Biochemist: A loop tyrosine, touched by several binder side chains at once, stands out at this site on a haloacid dehalogenase from Brucellaceae.

The target sequence is: MTFHSVWLRPARGDLQFLETIVRDLALRFDTPVFEPHATLIPDMERSAEELQPLILSLAMGRKPLDIRIEGITSTEAYFRSFYAALEKTPPLMDLKRDTIGISGMDDLASFVPHVSLAYGVPDTPEKHDEMKRLSVALSGRMLRFDRMVIVSSSNMTPIDQWIVKNEIYLAG

The starting minibinder, 63 residues long, is: MDPLEELLEQLRNSGDPQARFMARQLRWLAKTGFADELSEAAERGSPEAIMALLRRHMADDDH

Structure prediction before any mutation:
């Protein structure tokens, strides 16, 4: 059985910028390095072959998404313990709405668009100090997401085994 | 040695990527307030109990 998620991938310059932050935080907090992204559809028990035509159709006619970072925050969840919260722009929310027919998940109301910068950071004063610093540095920054990617992944899959299977551009 | 710390060290040193990933997640759970539950499960020698705790905390956790 295989699980796949669908991500919004930042444009190259923004991706490189975010990758630098992810690596720095991984060093600071002894946490994993991973590719920064904004999850559009969480892990589904569906093959990449099944998803590819559906995601291609979803991407058809859509432009890259320009989305502002609203701030840096955390939850008690492992994968959302240190993240950039993203503005819920109308194009993003329209895109997310259209994913429900693919995923069968009624998750629009609960959707919290975000880019994680670190995973599994314990709730320490050092974490909160770094969150404040990055919130000052990053709030208001525009990120461009120009691709949707289908990724072999699950919340129990080792991060070094998350594999991009398909990449589909938001070309307009 | 604390049974939980012994388990975590065993997982970390196994050479298996799945075990190393689990060790990171379990250590994080211990540091976020679930150390006693994990220690109790480790003392029972119950891999099923440890996996159940981990799955419960990872459910609905989107990466």

How do they meet?

Structural biologist: The binder's helix 2 lies across target loops bearing P32, that tyrosine, Y78, and P158. Helix 4 touches target M156, and the binder's tail reaches target F79 and W162. Every structure and effect here comes from a computed prediction of the interface, with nothing measured.

Biochemist: If K31I and L54I go into the binder, is the complex more or less stable?

Structural biologist: About equally stable, as modelled. Binder residue 31 still rests on target P122, and residue 54 on target M156, so isoleucine seems to do the same jobs. The starting design stays.

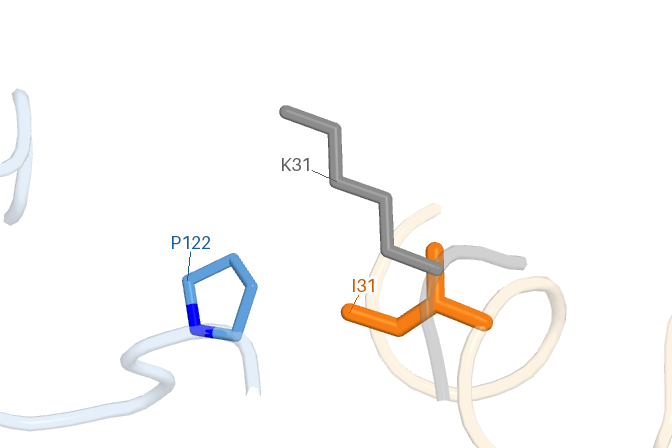
K31I beside target P122, with the old side chain gray, the new one orange and the target blue. In every panel, a dashed line is a polar contact in that particular model; the discussion ignores those that don't recur across predictions.

Biochemist: Should K31F with A59E be avoided?

Structural biologist: Not necessarily; the pair is predicted to be neutral, and is not kept. Phenylalanine meets target P122 as lysine does, while binder residue 59 only grazes target N155 either way.

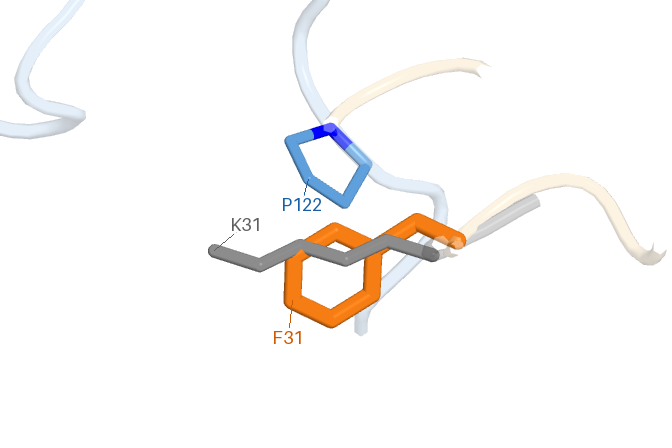
K31F beside target P122.

Biochemist: Briefly, what does F21Q do to binding?

Structural biologist: It improves predicted binding, giving the best design so far. In helix 2, phenylalanine lies against the target stretch from M156 to I159. Glutamine keeps the contact with P158 and hydrogen bonds to the backbone of T157 and I159. This loop's available backbone groups probably suit an amide better than a nonpolar ring.

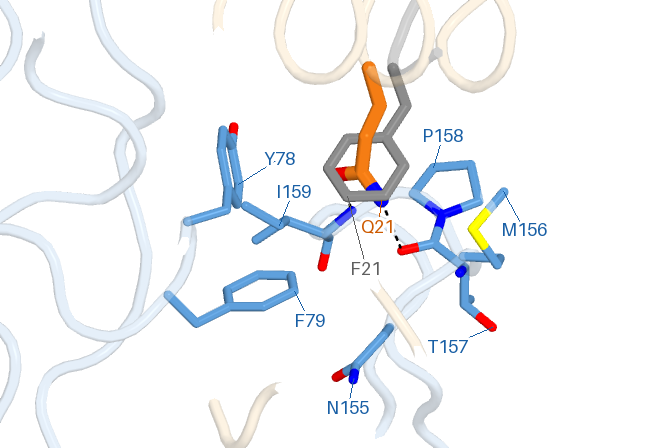
F21Q with target Y78, F79 and N155 through I159.

Biochemist: The Q25Y variant and the best design so far bind about equally. True or false?

Structural biologist: False; the variant is predicted to bind worse. Binder Q25 touches target Y78 and hydrogen bonds to the N155 backbone. Tyrosine trades that bond for contact with target F79, and binder Q21 and R24 lose their bonds to the target backbone too. The bulky ring may unsettle helix 2.

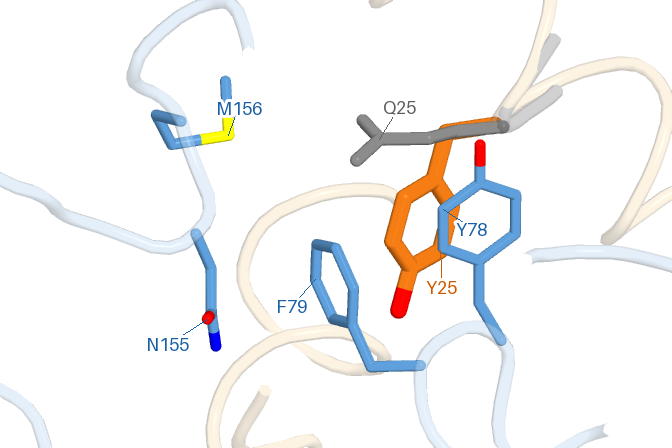
Q25Y with target Y78, F79, N155 and M156.

Biochemist: With Q25Y and R55L together, is the complex more or less stable?

Structural biologist: Less stable than with the best design so far, by prediction. Again the tyrosine lacks the bond to target N155, and binder Q21 loses both its bonds to the target backbone. In helix 4, leucine only brushes target M156, where arginine packs against it. This step does not separate leucine's share.

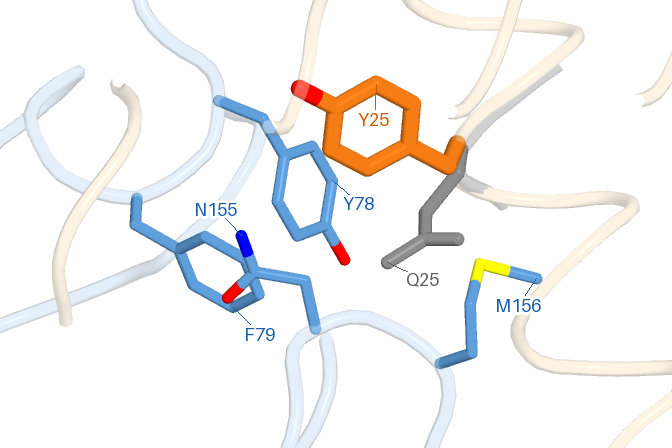
Q25Y in the double variant, with target Y78, F79, N155 and M156.

Biochemist: Is H63P an edit to avoid?

Structural biologist: Not necessarily; computed binding is about the same, so it is set aside. The binder's terminal histidine hydrogen bonds to target D43 and, through its backbone, to H37, T39 and Y119. Proline keeps only the T39 bond, but nestles among target F79, S154, N155 and W162. That packing may offset the lost polar contacts.

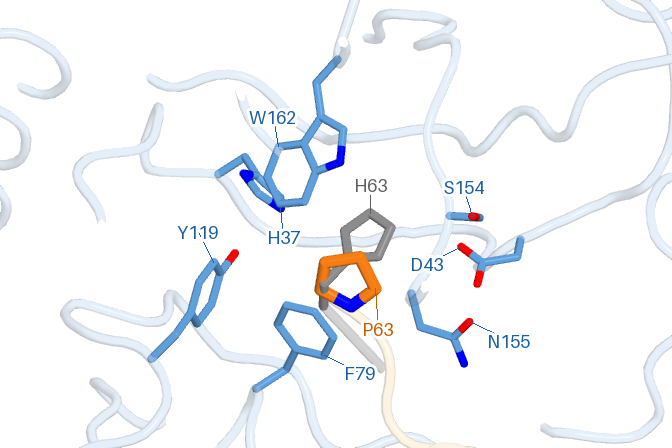
H63P with target H37, D43, F79, Y119, S154, N155 and W162.

Biochemist: In short, R55P and binding?

Structural biologist: It impairs predicted binding. Arginine's contact with target M156 disappears, and proline finds no lasting partner. Proline also lacks the backbone hydrogen a helix needs, so disturbance of helix 4 is a plausible cause.

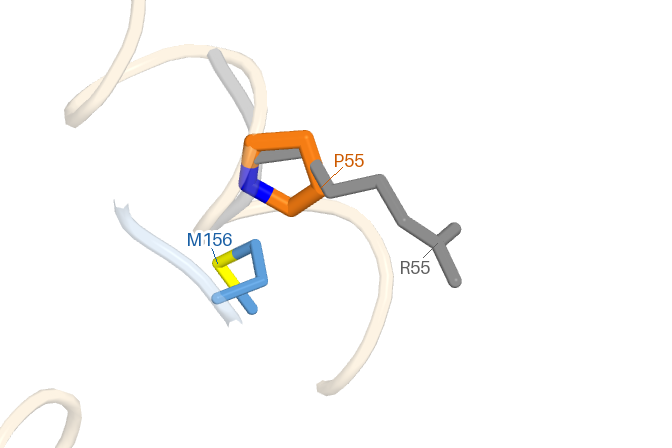
R55P beside target M156.

Biochemist: Suppose I claim that P17R with Q21K leaves binding about equal. True or false?

Structural biologist: False; predicted binding is far worse. Beforehand, both binder residues rest on target P158, and Q21 bonds to the neighbouring target backbone. The variant cannot be placed reliably on the target, so there are no new contacts to interpret, and neither edit can be blamed alone.

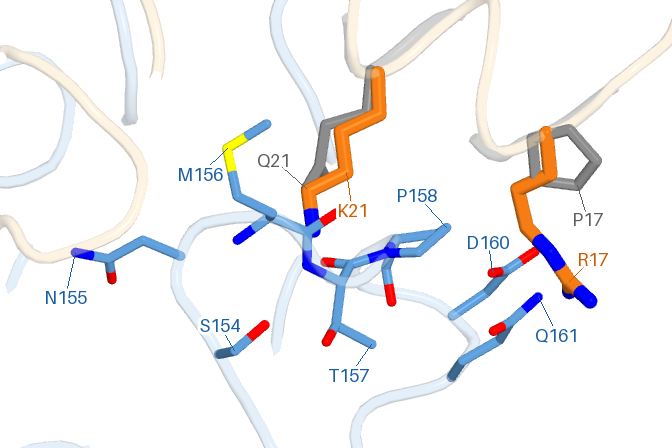
P17R and Q21K, laid onto the earlier design's pose, with target S154 through P158, D160 and Q161.

Biochemist: Would R24F make the complex more or less stable?

Structural biologist: More stable in the prediction, and it joins F21Q in the best design so far. Phenylalanine gives up arginine's bond to the backbone of target D30 but still covers T31 and P32. Binder R27 takes over that bond, and both R12 and R27 form salt bridges with D30. The ring likely suits the proline surface while leaving the aspartate to other arginines.

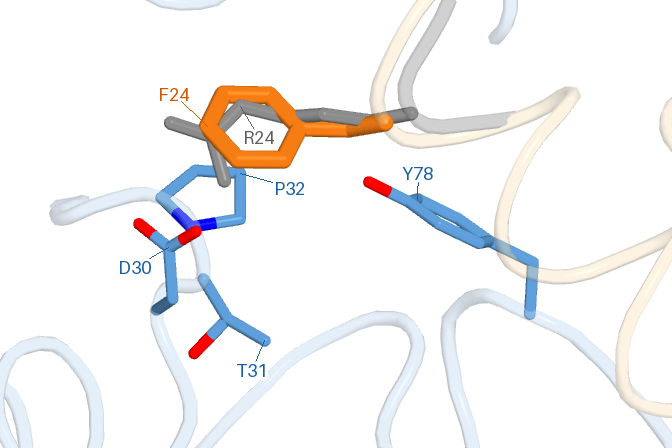
R24F with target D30, T31, P32 and Y78.

Biochemist: Should a designer steer clear of D62H with H63P?

Structural biologist: No, the pair boosts predicted binding, and both edits carry forward. Binder D62 touches target P42, whereas histidine also reaches D43. Proline settles against target F79, S154, N155 and W162, while binder D61 loses its salt bridge with target R80. Since H63P alone is neutral in an earlier design, removing a negative charge near D43 may be what helps, though the edits could depend on each other.

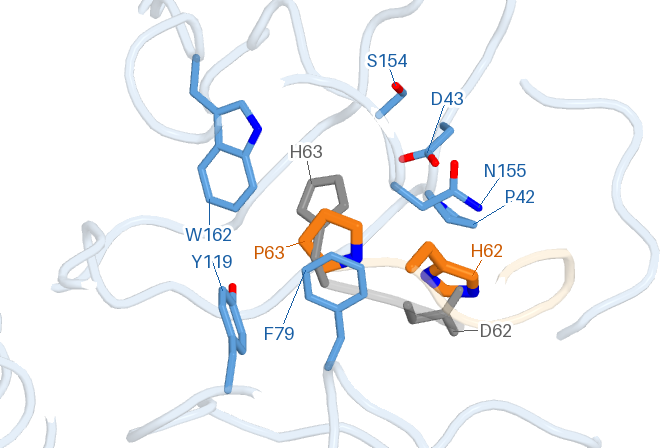
D62H and H63P with target P42, D43, F79, Y119, S154, N155 and W162.

Biochemist: Briefly, how does Q18Y affect binding?

Structural biologist: No real effect is predicted, and glutamine stays. Both side chains lie on target P158. Tyrosine exchanges a hydrogen bond to the target M156 backbone for one to Q161, apparently an even trade.

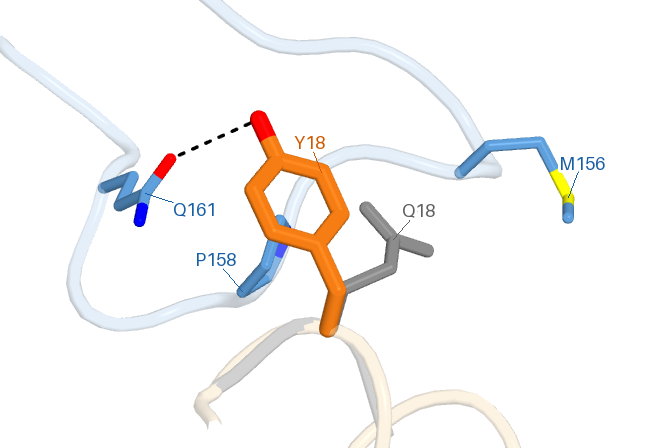
Q18Y with target M156, P158 and Q161.

Biochemist: True or false: the F24M variant binds about as well as the best design so far?

Structural biologist: False; it is expected to bind worse. Methionine holds on to target P32 but loses T31, and binder R12 and R27 let go of target D30. A rigid ring may seat this part of the binder better than a flexible chain does, whether methionine or arginine.

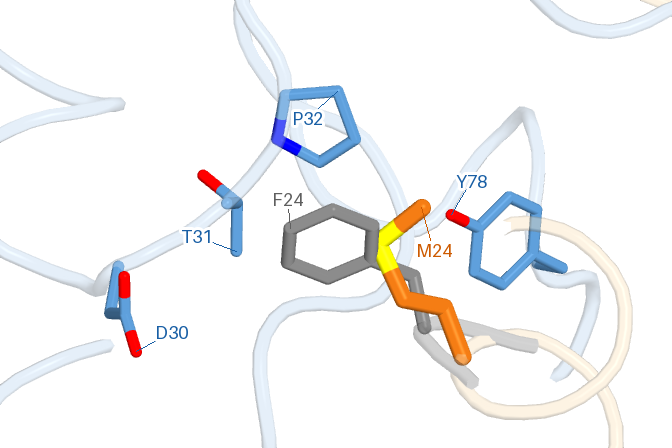
F24M with target D30, T31, P32 and Y78.

Biochemist: If D60A goes in, does the complex gain or lose stability?

Structural biologist: It stays about equally stable, as computed, and the edit is not kept. In the current design this tail position hardly reaches target R80 with either side chain, so its charge seems to add little.

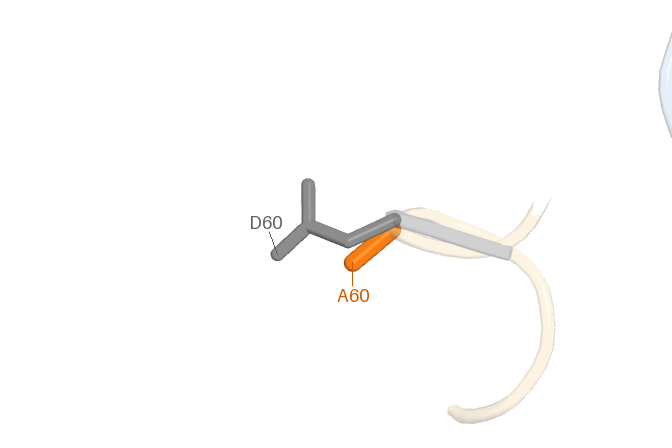
D60A, with no target residue close enough to be drawn.

Biochemist: Should W28F be avoided?

Structural biologist: No, it strengthens predicted binding and enters the best design so far. Tryptophan in helix 2 contacts target E76, A77, Y78 and G120. Phenylalanine keeps those and adds S81, V121 and P122, which suggests that the smaller ring fits more snugly between the two target loops.

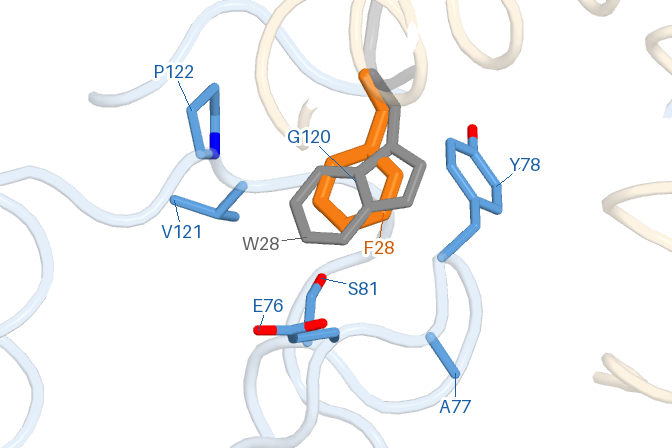
W28F with target E76, A77, Y78, S81, G120, V121 and P122.

Biochemist: D61L and binding?

Structural biologist: It weakens modelled binding. The tail's aspartate hydrogen bonds to the backbone of target Y78 and F79. Leucine still touches A77 and F79, but its side chain cannot make those bonds, and binder H62 slips off target D43. The carboxylate probably pins the tail in place.

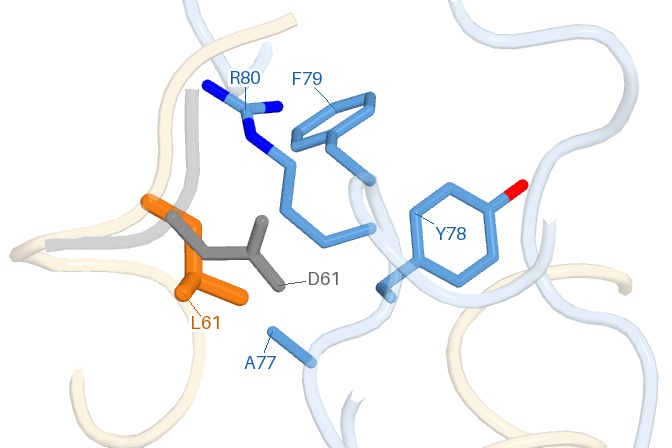
D61L with target A77, Y78, F79 and R80.

Biochemist: The claim is that Q25I with R55E binds about as well as the best design so far. True or false?

Structural biologist: True, by prediction, so neither is adopted. Isoleucine keeps contact with target Y78 without the N155 bond, and binder residue 55 has no consistent target contact before or after. That hints that tyrosine's trouble at 25 is its bulk, and proline's at 55 its backbone, although these paired edits could mask each other.

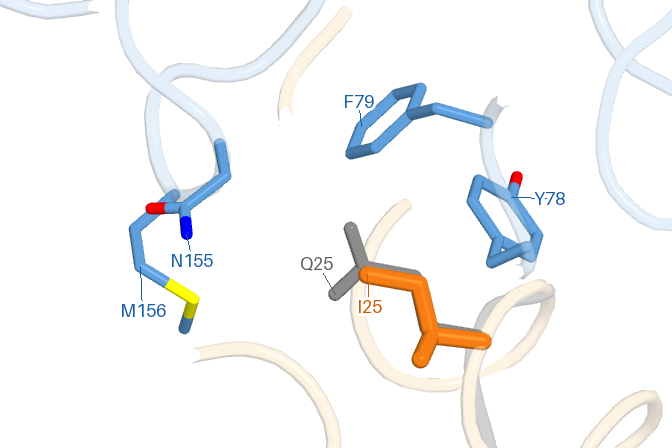
Q25I with target Y78, F79, N155 and M156.

Biochemist: Which design comes out best overall?

Structural biologist: The one carrying F21Q, R24F, W28F, D62H and H63P. It is predicted to bind far better than the start, with a confidently modelled interface.

Its sequence is: MDPLEELLEQLRNSGDPQARQMAFQLRFLAKTGFADELSEAAERGSPEAIMALLRRHMADDHP

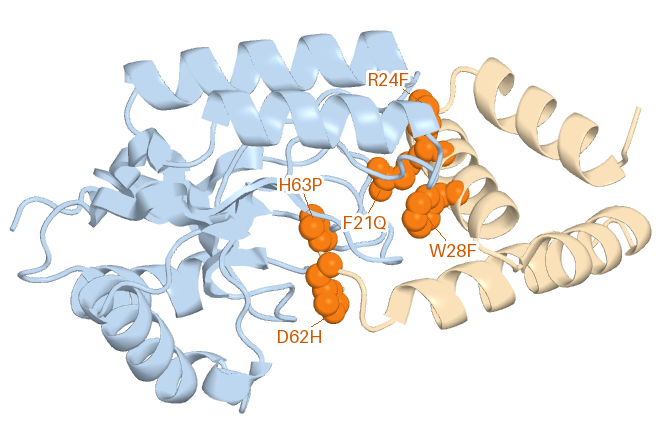
The whole final complex, with the target pale blue, the binder pale orange and side chains that differ from the start as orange spheres.

Biochemist: So what does this target want from a binder?

Structural biologist: The predictions favor polar groups where its loops offer backbone, and well-sized rings where they offer a packing surface. On binder helix 2, that means glutamine at 21 for the target loop around P158, phenylalanine at 24 over target T31 and P32, and phenylalanine at 28 between target Y78 and P122. Binder arginines at 12 and 27 pair with target D30. In the tail, they favor aspartate at 61 for the backbone of target Y78 and F79, followed by histidine and proline together, facing target D43 and W162. Binder positions 18, 31, 54, 59 and 60 appear to tolerate the replacements tried.

They disfavor tyrosine at binder position 25, methionine in place of the ring at 24, proline within helix 4 at 55, leucine at 61 and, most strongly, arginine at 17 combined with lysine at 21.